The target was the YbjN domain-containing protein from Chitinophagaceae.

Target sequence: MSTVEFVHAYIHRLCRQLGANADAIYNAKTGAWYFSRGASTIEVFLTNVGDNEETGRIFFRCIAPIYTITTNPIRQFELYQKMLELNTRHMGIKLALIPDKQLICVISERDIEGMDYGEFITVITDISYWAGYFETSLKEQFGKP

Starting minibinder sequence: NRVPISDLYNPGMSPAEKYRALRASYDEALRILKAMDDTSDPDKRQTVLDLLDIYRSSMEKVAKQ

This is the structural model for those sequences.
């Protein structure tokens, strides 16, 4: 029994507690579960990082979109500087640019080795909170997209 | 490099192949559960019970195809 299968069980347990259906929120094309966060979502999945499968590590990863970038280059520079400042101030979470979509996301991840259900829940609840916080902060400073 | 979670997400498997893979996973989870005792971590026991439910439900869905 692998730690990957344990994470599968954790997803199902969380969905049961939320009154959601894990199979219904799973998208086989992306390999991810999509949890609701207000009018938006949190994309949750597993990813292998490393040079090969034998030496690679598997991470539990959550991505929450929070801000669509407008095309003004001067405002974009100020926005990216703000993102770097926020990343310095906050622990265990990061703002990131998805360049193909002109989209800013909040990302959190951890190695699945040794992860229990409490730690799994902490990752998801923390990204849900920080996504809301950063979304509000960026909208206040840079306006609605 | 996204990692598939279960055999249910393996494209190209026939229903019979999926059922056999799920049954093997179920039997392994059951073996692990039977090896647990009163000193086993309750969270790990619940996780194995949850997996048994997932595999059983998945086998039922495959059997209807």
């Amino acid at each position: 029994m692998s730690t990957v299968e344990f994470v599968h069980a954790y997803i199902h347990r969380l969905c049961r507690q939320l009154g959601a259906n894990a199979d219904a929120i799973y998208n086989a094309k992306t390999g991810a579960w999509y949890f609701s966060r207000g009018a938006s979502t949190i994309e949750v999945f597993l990813t292998n990082v490393g040079d090969n499968e034998e030496t690679g590590r598997i991470f539990f990863r959550c991505i929450a979109p929070i801000y669509t970038i407008t095309t003004n280059p001067i405002r974009q520079f100020e926005l990216y500087q703000k993102m770097l400042e926020l990343n310095t101030r906050h622990m265990g979470i990061k703002l990131a640019l998805i360049p193909d979509k002109q989209l800013i996301c909040v990302i959190s991840e951890r190695d699945i080795e040794g992860m229990d259900y409490g730690e799994f829940i902490t990752v998801i609840t923390d990204i849900s909170y920080w996504a809301g916080y950063f979304e509000t902060s960026l909208k206040e400073q840079f306006g609605k997209p | 490099n996204r990692v598939p979670i279960s055999d249910l997400y393996n494209p190209g498997m026939s229903p019979a192949e999926k059922y056999r893979a799920l049954r093997a996973s179920y039997d392994e989870a059951l073996r692990i559960l039977k090896a647990m005792d009163d000193t086993s971590d309750p969270d790990k026991r619940q996780t194995v019970l949850d997996l048994l439910d997932i595999y059983r439900s998945s086998m039922e869905k495959v059997a209807k195809q």

Every structure and change in binding described here was computed, not measured.

The first mutant changed the binder's isoleucine 5 to threonine and lysine 61 to glutamate. Ile5, in a loop, lay against target His8 and Trp33, while Lys61, in helix 2, formed a salt bridge with target Asp23. Predicted affinity rose, and this mutant became the parent. Thr5 kept both contacts, added target Val4 and Leu46, and hydrogen-bonded to His8, which binder Ser6 and Tyr9 now also touched. Glu61 had no lasting partner. The new hydroxyl may have helped seat the loop, though neither substitution was tested alone.

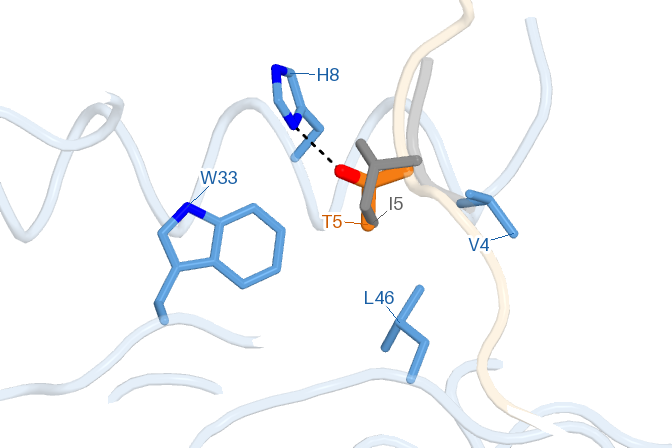
Isoleucine 5 to threonine, with the old side chain gray, the new one orange, and target Val4, His8, Trp33 and Leu46 blue. In every panel, a dashed line is a polar contact in that particular model; the text follows the consensus of the predictions, so the two can differ.

Next came arginine 2 to leucine and isoleucine 54 to valine. Loop residue Arg2 paired with target Glu43, hydrogen-bonded to the Thr30 backbone and rested on Phe45; Ile54, in helix 2, touched target His8, Ala9 and His12. The mutant ranked far lower and could not be placed reliably on the target. Losing arginine's polar interactions was a plausible cause, as was valine's shorter reach.

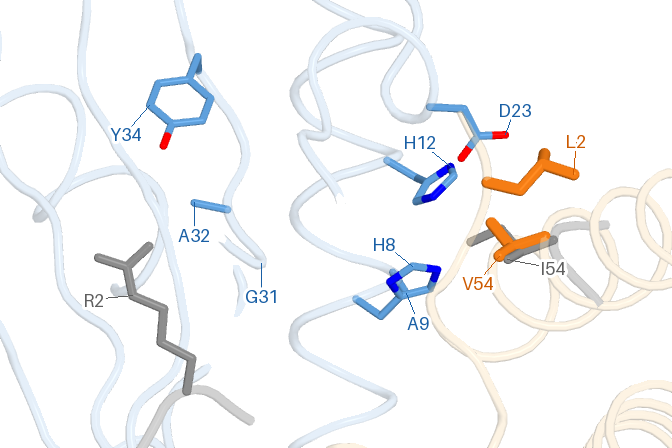
Arginine 2 to leucine and isoleucine 54 to valine, overlaid on the parent's pose near target His8, Ala9, His12 and Tyr34.

Aspartate 50 to leucine altered a helix 2 residue that formed a salt bridge with target Arg16. Predicted affinity fell sharply. No convincing binding arrangement emerged, probably because a hydrophobic side chain could not complement the target's positive charge there.

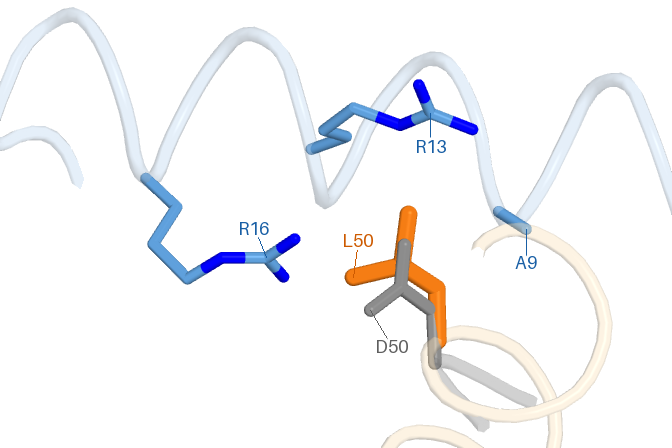
Aspartate 50 to leucine, overlaid on the parent's pose beside target Ala9, Arg13 and Arg16.

Serine 6 to alanine was paired with glutamate 28 to valine. Ser6, in the loop, touched target His8, and Glu28, in helix 1, grazed target Met1. By the score, this mutant was far inferior. Its position on the target was uncertain, and the loss of either polar group could have been responsible.

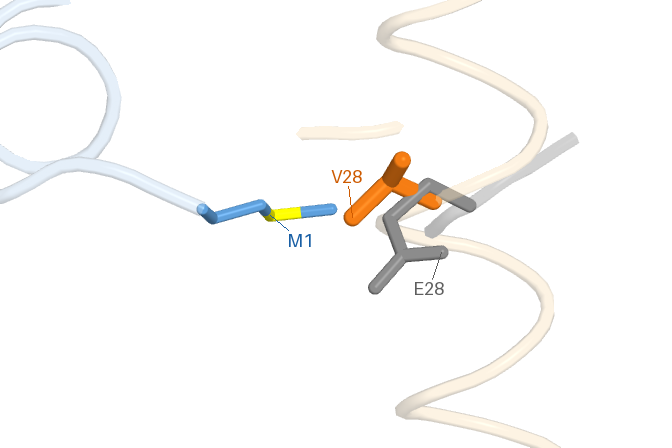
Glutamate 28 to valine, overlaid on the parent's pose near target Met1.

Another mutant changed valine 3 to leucine and glutamate 28 to tyrosine. Loop residue Val3 shared a backbone hydrogen bond with target Leu46 and nestled among Leu46, Thr47, Asn48 and Ile58; Glu28 only brushed target Met1. It ranked far below the parent, with no dependable placement. Leucine's shape may have fitted poorly, or replacing Glu28 may have been costly.

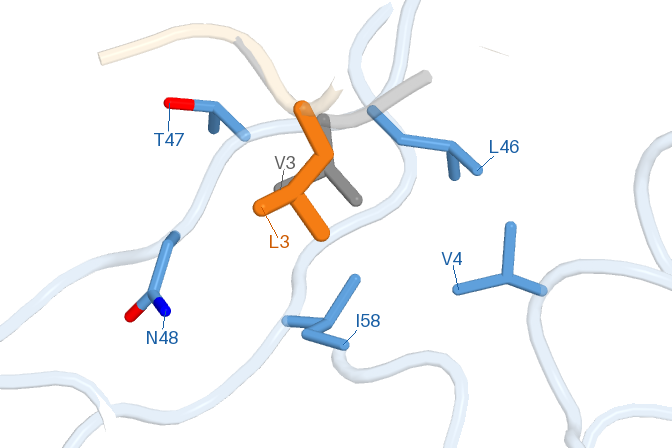
Valine 3 to leucine, with target Val4, Leu46, Thr47, Asn48 and Ile58.

Valine 3 to isoleucine, on its own, altered the same site beside target Leu46 and Ile58. Predicted affinity rose, and the substitution was carried forward. Ile3 retained the backbone hydrogen bond and the same neighbors. Isoleucine keeps valine's beta branch, which suits an extended backbone, and its extra carbon probably filled the site more fully.

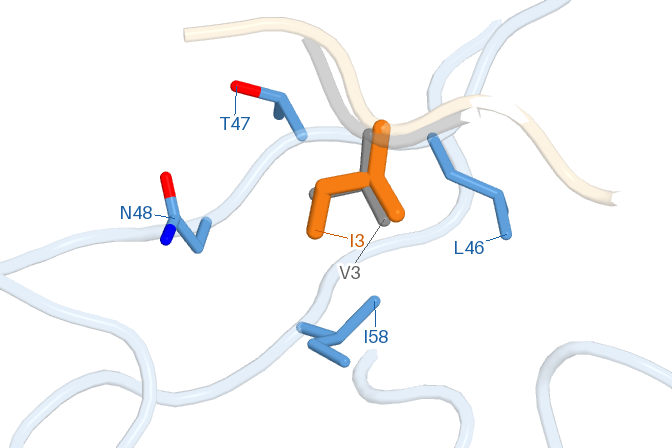
Valine 3 to isoleucine, with target Leu46, Thr47, Asn48 and Ile58.

Helix 2 then received lysine 44 to arginine and serine 58 to glutamine. Lys44 lay against target Phe6, whereas Ser58 had no consistent target contact. The mutant ranked much lower. Arg44 still met Phe6, and Gln58 just reached target Asp23, so the contacts did not explain the drop.

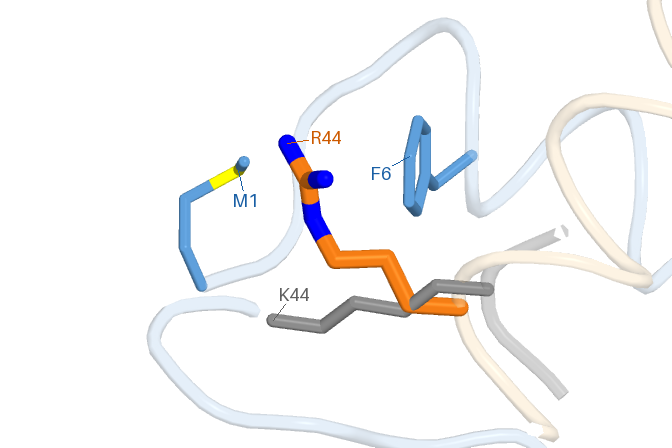
Lysine 44 to arginine, with target Met1 and Phe6.

Lysine 44 to arginine and serine 58 to glutamine were tried again, joined by arginine 23 to leucine, at a helix 1 position with no regular target partner. Predicted affinity fell far below the parent's. The modelled complex was too uncertain to suggest why.

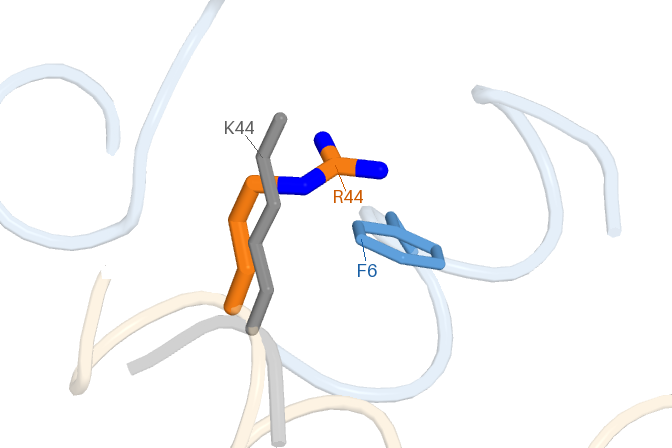
Lysine 44 to arginine, beside target Phe6.

Isoleucine 32 to threonine next accompanied lysine 44 to arginine and serine 58 to glutamine. Ile32, in helix 1, rested on target Met1. This combination was inferior by the score. Thr32 and Arg44 kept their predecessors' contacts, Gln58 hydrogen-bonded to target Asp23, and binder Glu28 came near target Glu5. Repulsion between those glutamates was possible, but nothing isolated it as the cause.

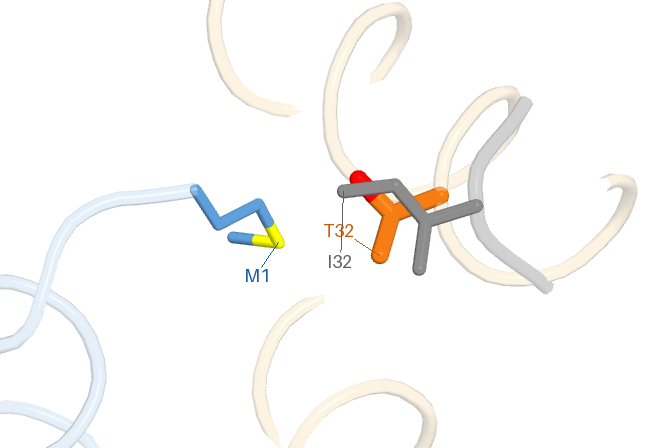
Isoleucine 32 to threonine, beside target Met1.

The following mutant combined leucine 30 to lysine, isoleucine 32 to threonine and lysine 44 to arginine. Leu30, in helix 1, made no stable target contact; the other two touched target Met1 and Phe6, respectively. It ranked higher and became the parent. Both contacts persisted, and Lys30 found no partner. Target Met1 gained packing from binder Val48 and a hydrogen bond from binder Glu28 to its backbone, although Glu28 again sat near target Glu5. A closer fit around Met1 may have helped, but no single substitution could be credited.

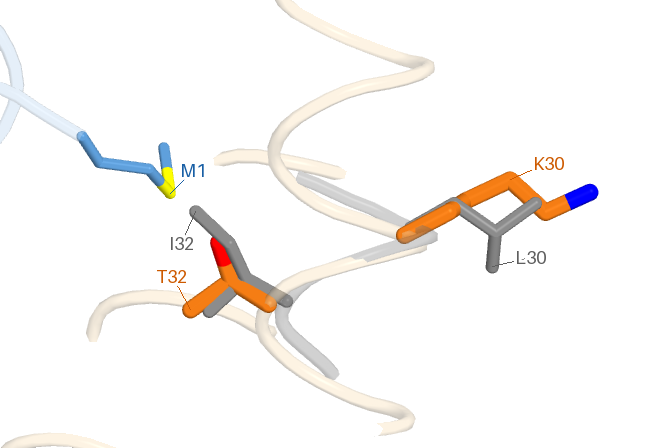
Isoleucine 32 to threonine and leucine 30 to lysine, with target Met1.

Tyrosine 9 to alanine came with leucine 51 to methionine. Loop residue Tyr9 touched target His8, Tyr26 and Trp33 and hydrogen-bonded to Asp23; Leu51, in helix 2, contacted target Met1, Glu5, Phe6 and Ala9. Predicted affinity fell steeply. Ala9 of the binder only skimmed target Asp23 and Tyr26, while Met51 lay against target Ala9 and His12. Binder Ile3 lost target Thr47 and Asn48, and binder Thr5 traded target Val4 for Tyr26. Replacing two well-packed side chains apparently shifted the whole interface.

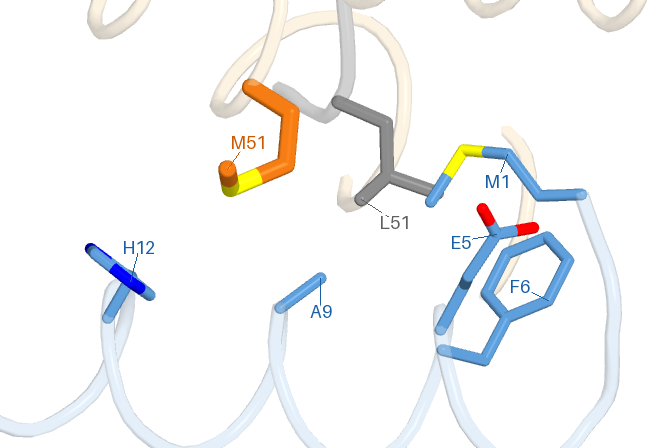
Leucine 51 to methionine, with target Met1, Glu5, Phe6, Ala9 and His12.

Valine 62 to leucine changed a helix 2 residue that had no sustained contact with the target. The result was far inferior by the score. Leu62 made no lasting contact either, yet binder Thr5 lost target Val4, and hydrogen bonds from binder Thr47 and Tyr55 to target Arg13 and Glu5 disappeared. The effect was presumably indirect, perhaps through helix packing.

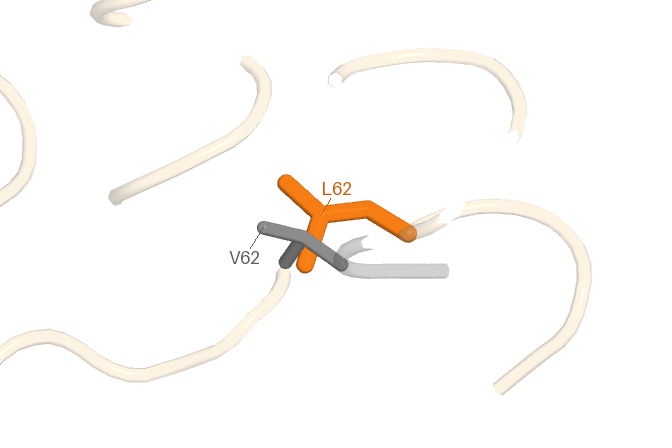
Valine 62 to leucine, with no target residue near enough to draw.

Serine 58 to glutamine was then tested alone, Ser58 still lacking a regular target partner. The mutant ranked far lower. Gln58 brushed target His8, His12 and Asp23, while binder Thr5 lost its hydrogen bond to His8 and its packing against target Val4 and Leu46. The longer side chain may have disturbed this region, consistent with every Gln58 mutant ranking below its parent.

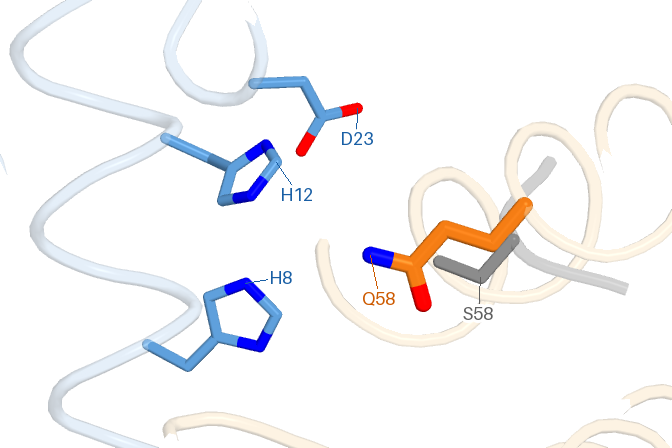
Serine 58 to glutamine, with target His8, His12 and Asp23.

Asparagine 10 to aspartate put a negative charge at a loop position without persistent target contacts. A large fall in predicted affinity followed. Asp10 gained no partner, and binder Thr47 lost its hydrogen bond to target Arg13. How the substitution produced that loss was unclear.

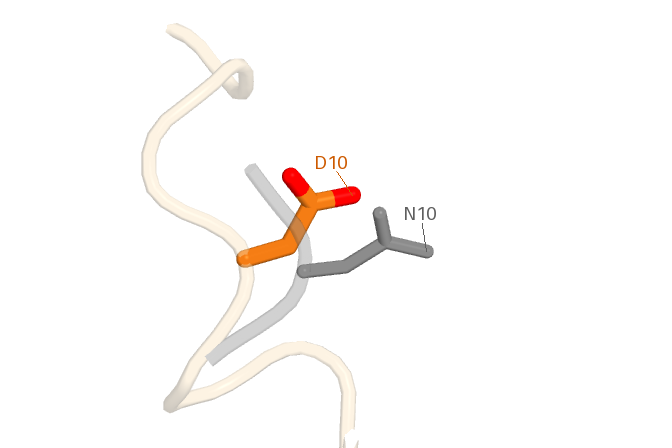
Asparagine 10 to aspartate, with no target residue close enough to show.

Threonine 5 to valine was combined with arginine 20 to alanine. Thr5 hydrogen-bonded to target His8 and also touched Val4, Trp33 and Leu46; Arg20, in helix 1, had no settled target contact. This mutant ranked far beneath the parent. Val5 kept Trp33 but moved to target Tyr26, packing there and making a backbone hydrogen bond. Binder Ser6 lost His8, and binder Tyr9 lost target Asp23 and Trp33. Since valine resembles threonine in shape, the hydroxyl probably held the loop in place, though Ala20 could also have contributed.

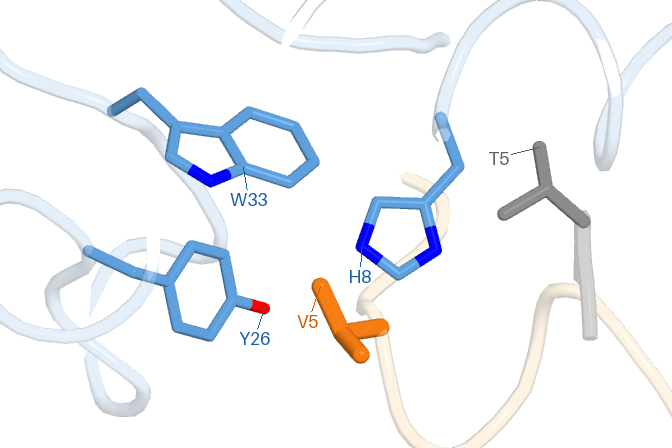
Threonine 5 to valine, with the parent overlaid on the new pose near target His8, Tyr26 and Trp33.

Serine 40 to aspartate, in a loop, came with leucine 52 to valine, in helix 2. Neither original residue consistently touched the target. The mutant was superior by the score and became the parent. Neither new side chain engaged the target steadily, so the contacts left the gain unexplained.

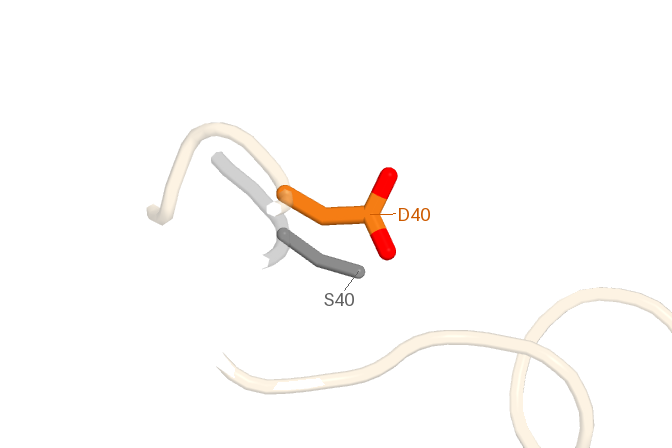
Serine 40 to aspartate, with no target residue within drawing range.

Isoleucine 3 to valine was paired with proline 15 to asparagine. Ile3 sat among target Leu46, Thr47, Asn48 and Ile58, while Pro15, in helix 1, had no enduring target contact. Predicted affinity fell greatly, and no trustworthy placement emerged. Valine had supported a defined interface earlier, so losing proline's rigidity may have contributed.

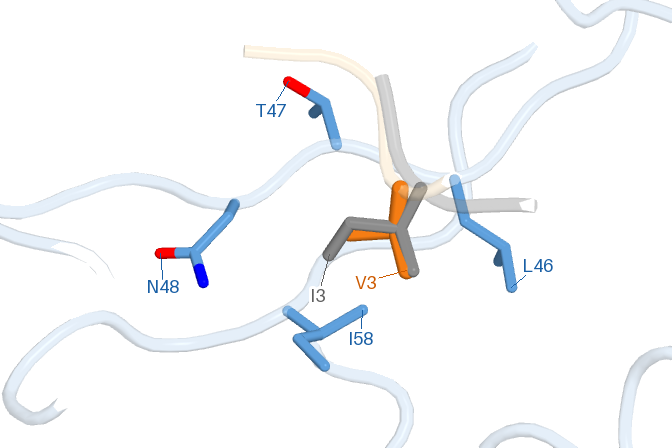
Isoleucine 3 to valine, with target Leu46, Thr47, Asn48 and Ile58.

The best design therefore carried Ile3, Thr5, Lys30, Thr32, Asp40, Arg44, Val52 and Glu61. It ranked far higher than the starting binder, and its interface was predicted with confidence.

Final sequence: NRIPTSDLYNPGMSPAEKYRALRASYDEAKRTLKAMDDTDDPDRRQTVLDLVDIYRSSMEEVAKQ

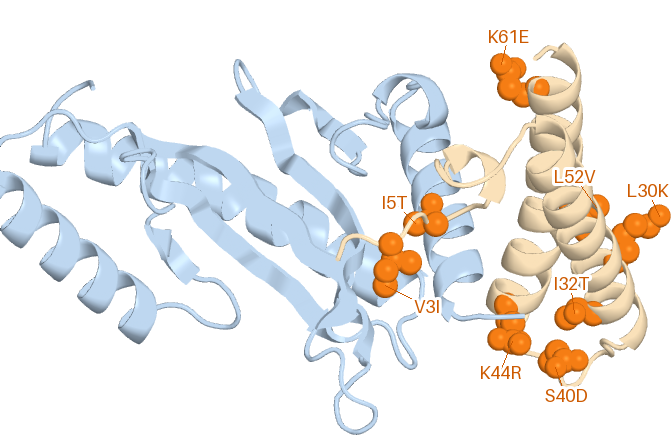
The whole final complex, with the target pale blue, the binder pale orange, and side chains that differ from the start as orange spheres.

Overall, the predictions favored a binder whose opening loop paired its backbone with the target strand from Leu46 to Asn48. That loop offered a positive Arg2 to target Glu43, a beta-branched, hydrophobic Ile3 to target Leu46 and Ile58, a small, hydroxyl-bearing Thr5 to target His8, and an aromatic Tyr9 to target Tyr26 and Trp33.

Along helix 2, they favored acidic Asp43 and Asp50 facing target Arg13 and Arg16; hydrophobic Val48, Leu51 and Ile54 covering target Met1, Phe6, Ala9 and His12; and the hydroxyls of Thr47 and Tyr55 reaching target Arg13 and Glu5. Helix 1 enclosed target Met1 with Glu28, Ala29 and Thr32.

The predictions disfavored leucine at binder position 50 or 62, glutamine at 58 and aspartate at 10, each tested alone. Mutants that replaced Arg2, Thr5, Tyr9, Glu28 or Leu51 also ranked far lower, although always alongside another substitution. Even positions with no stable target contact could not be assumed free to change.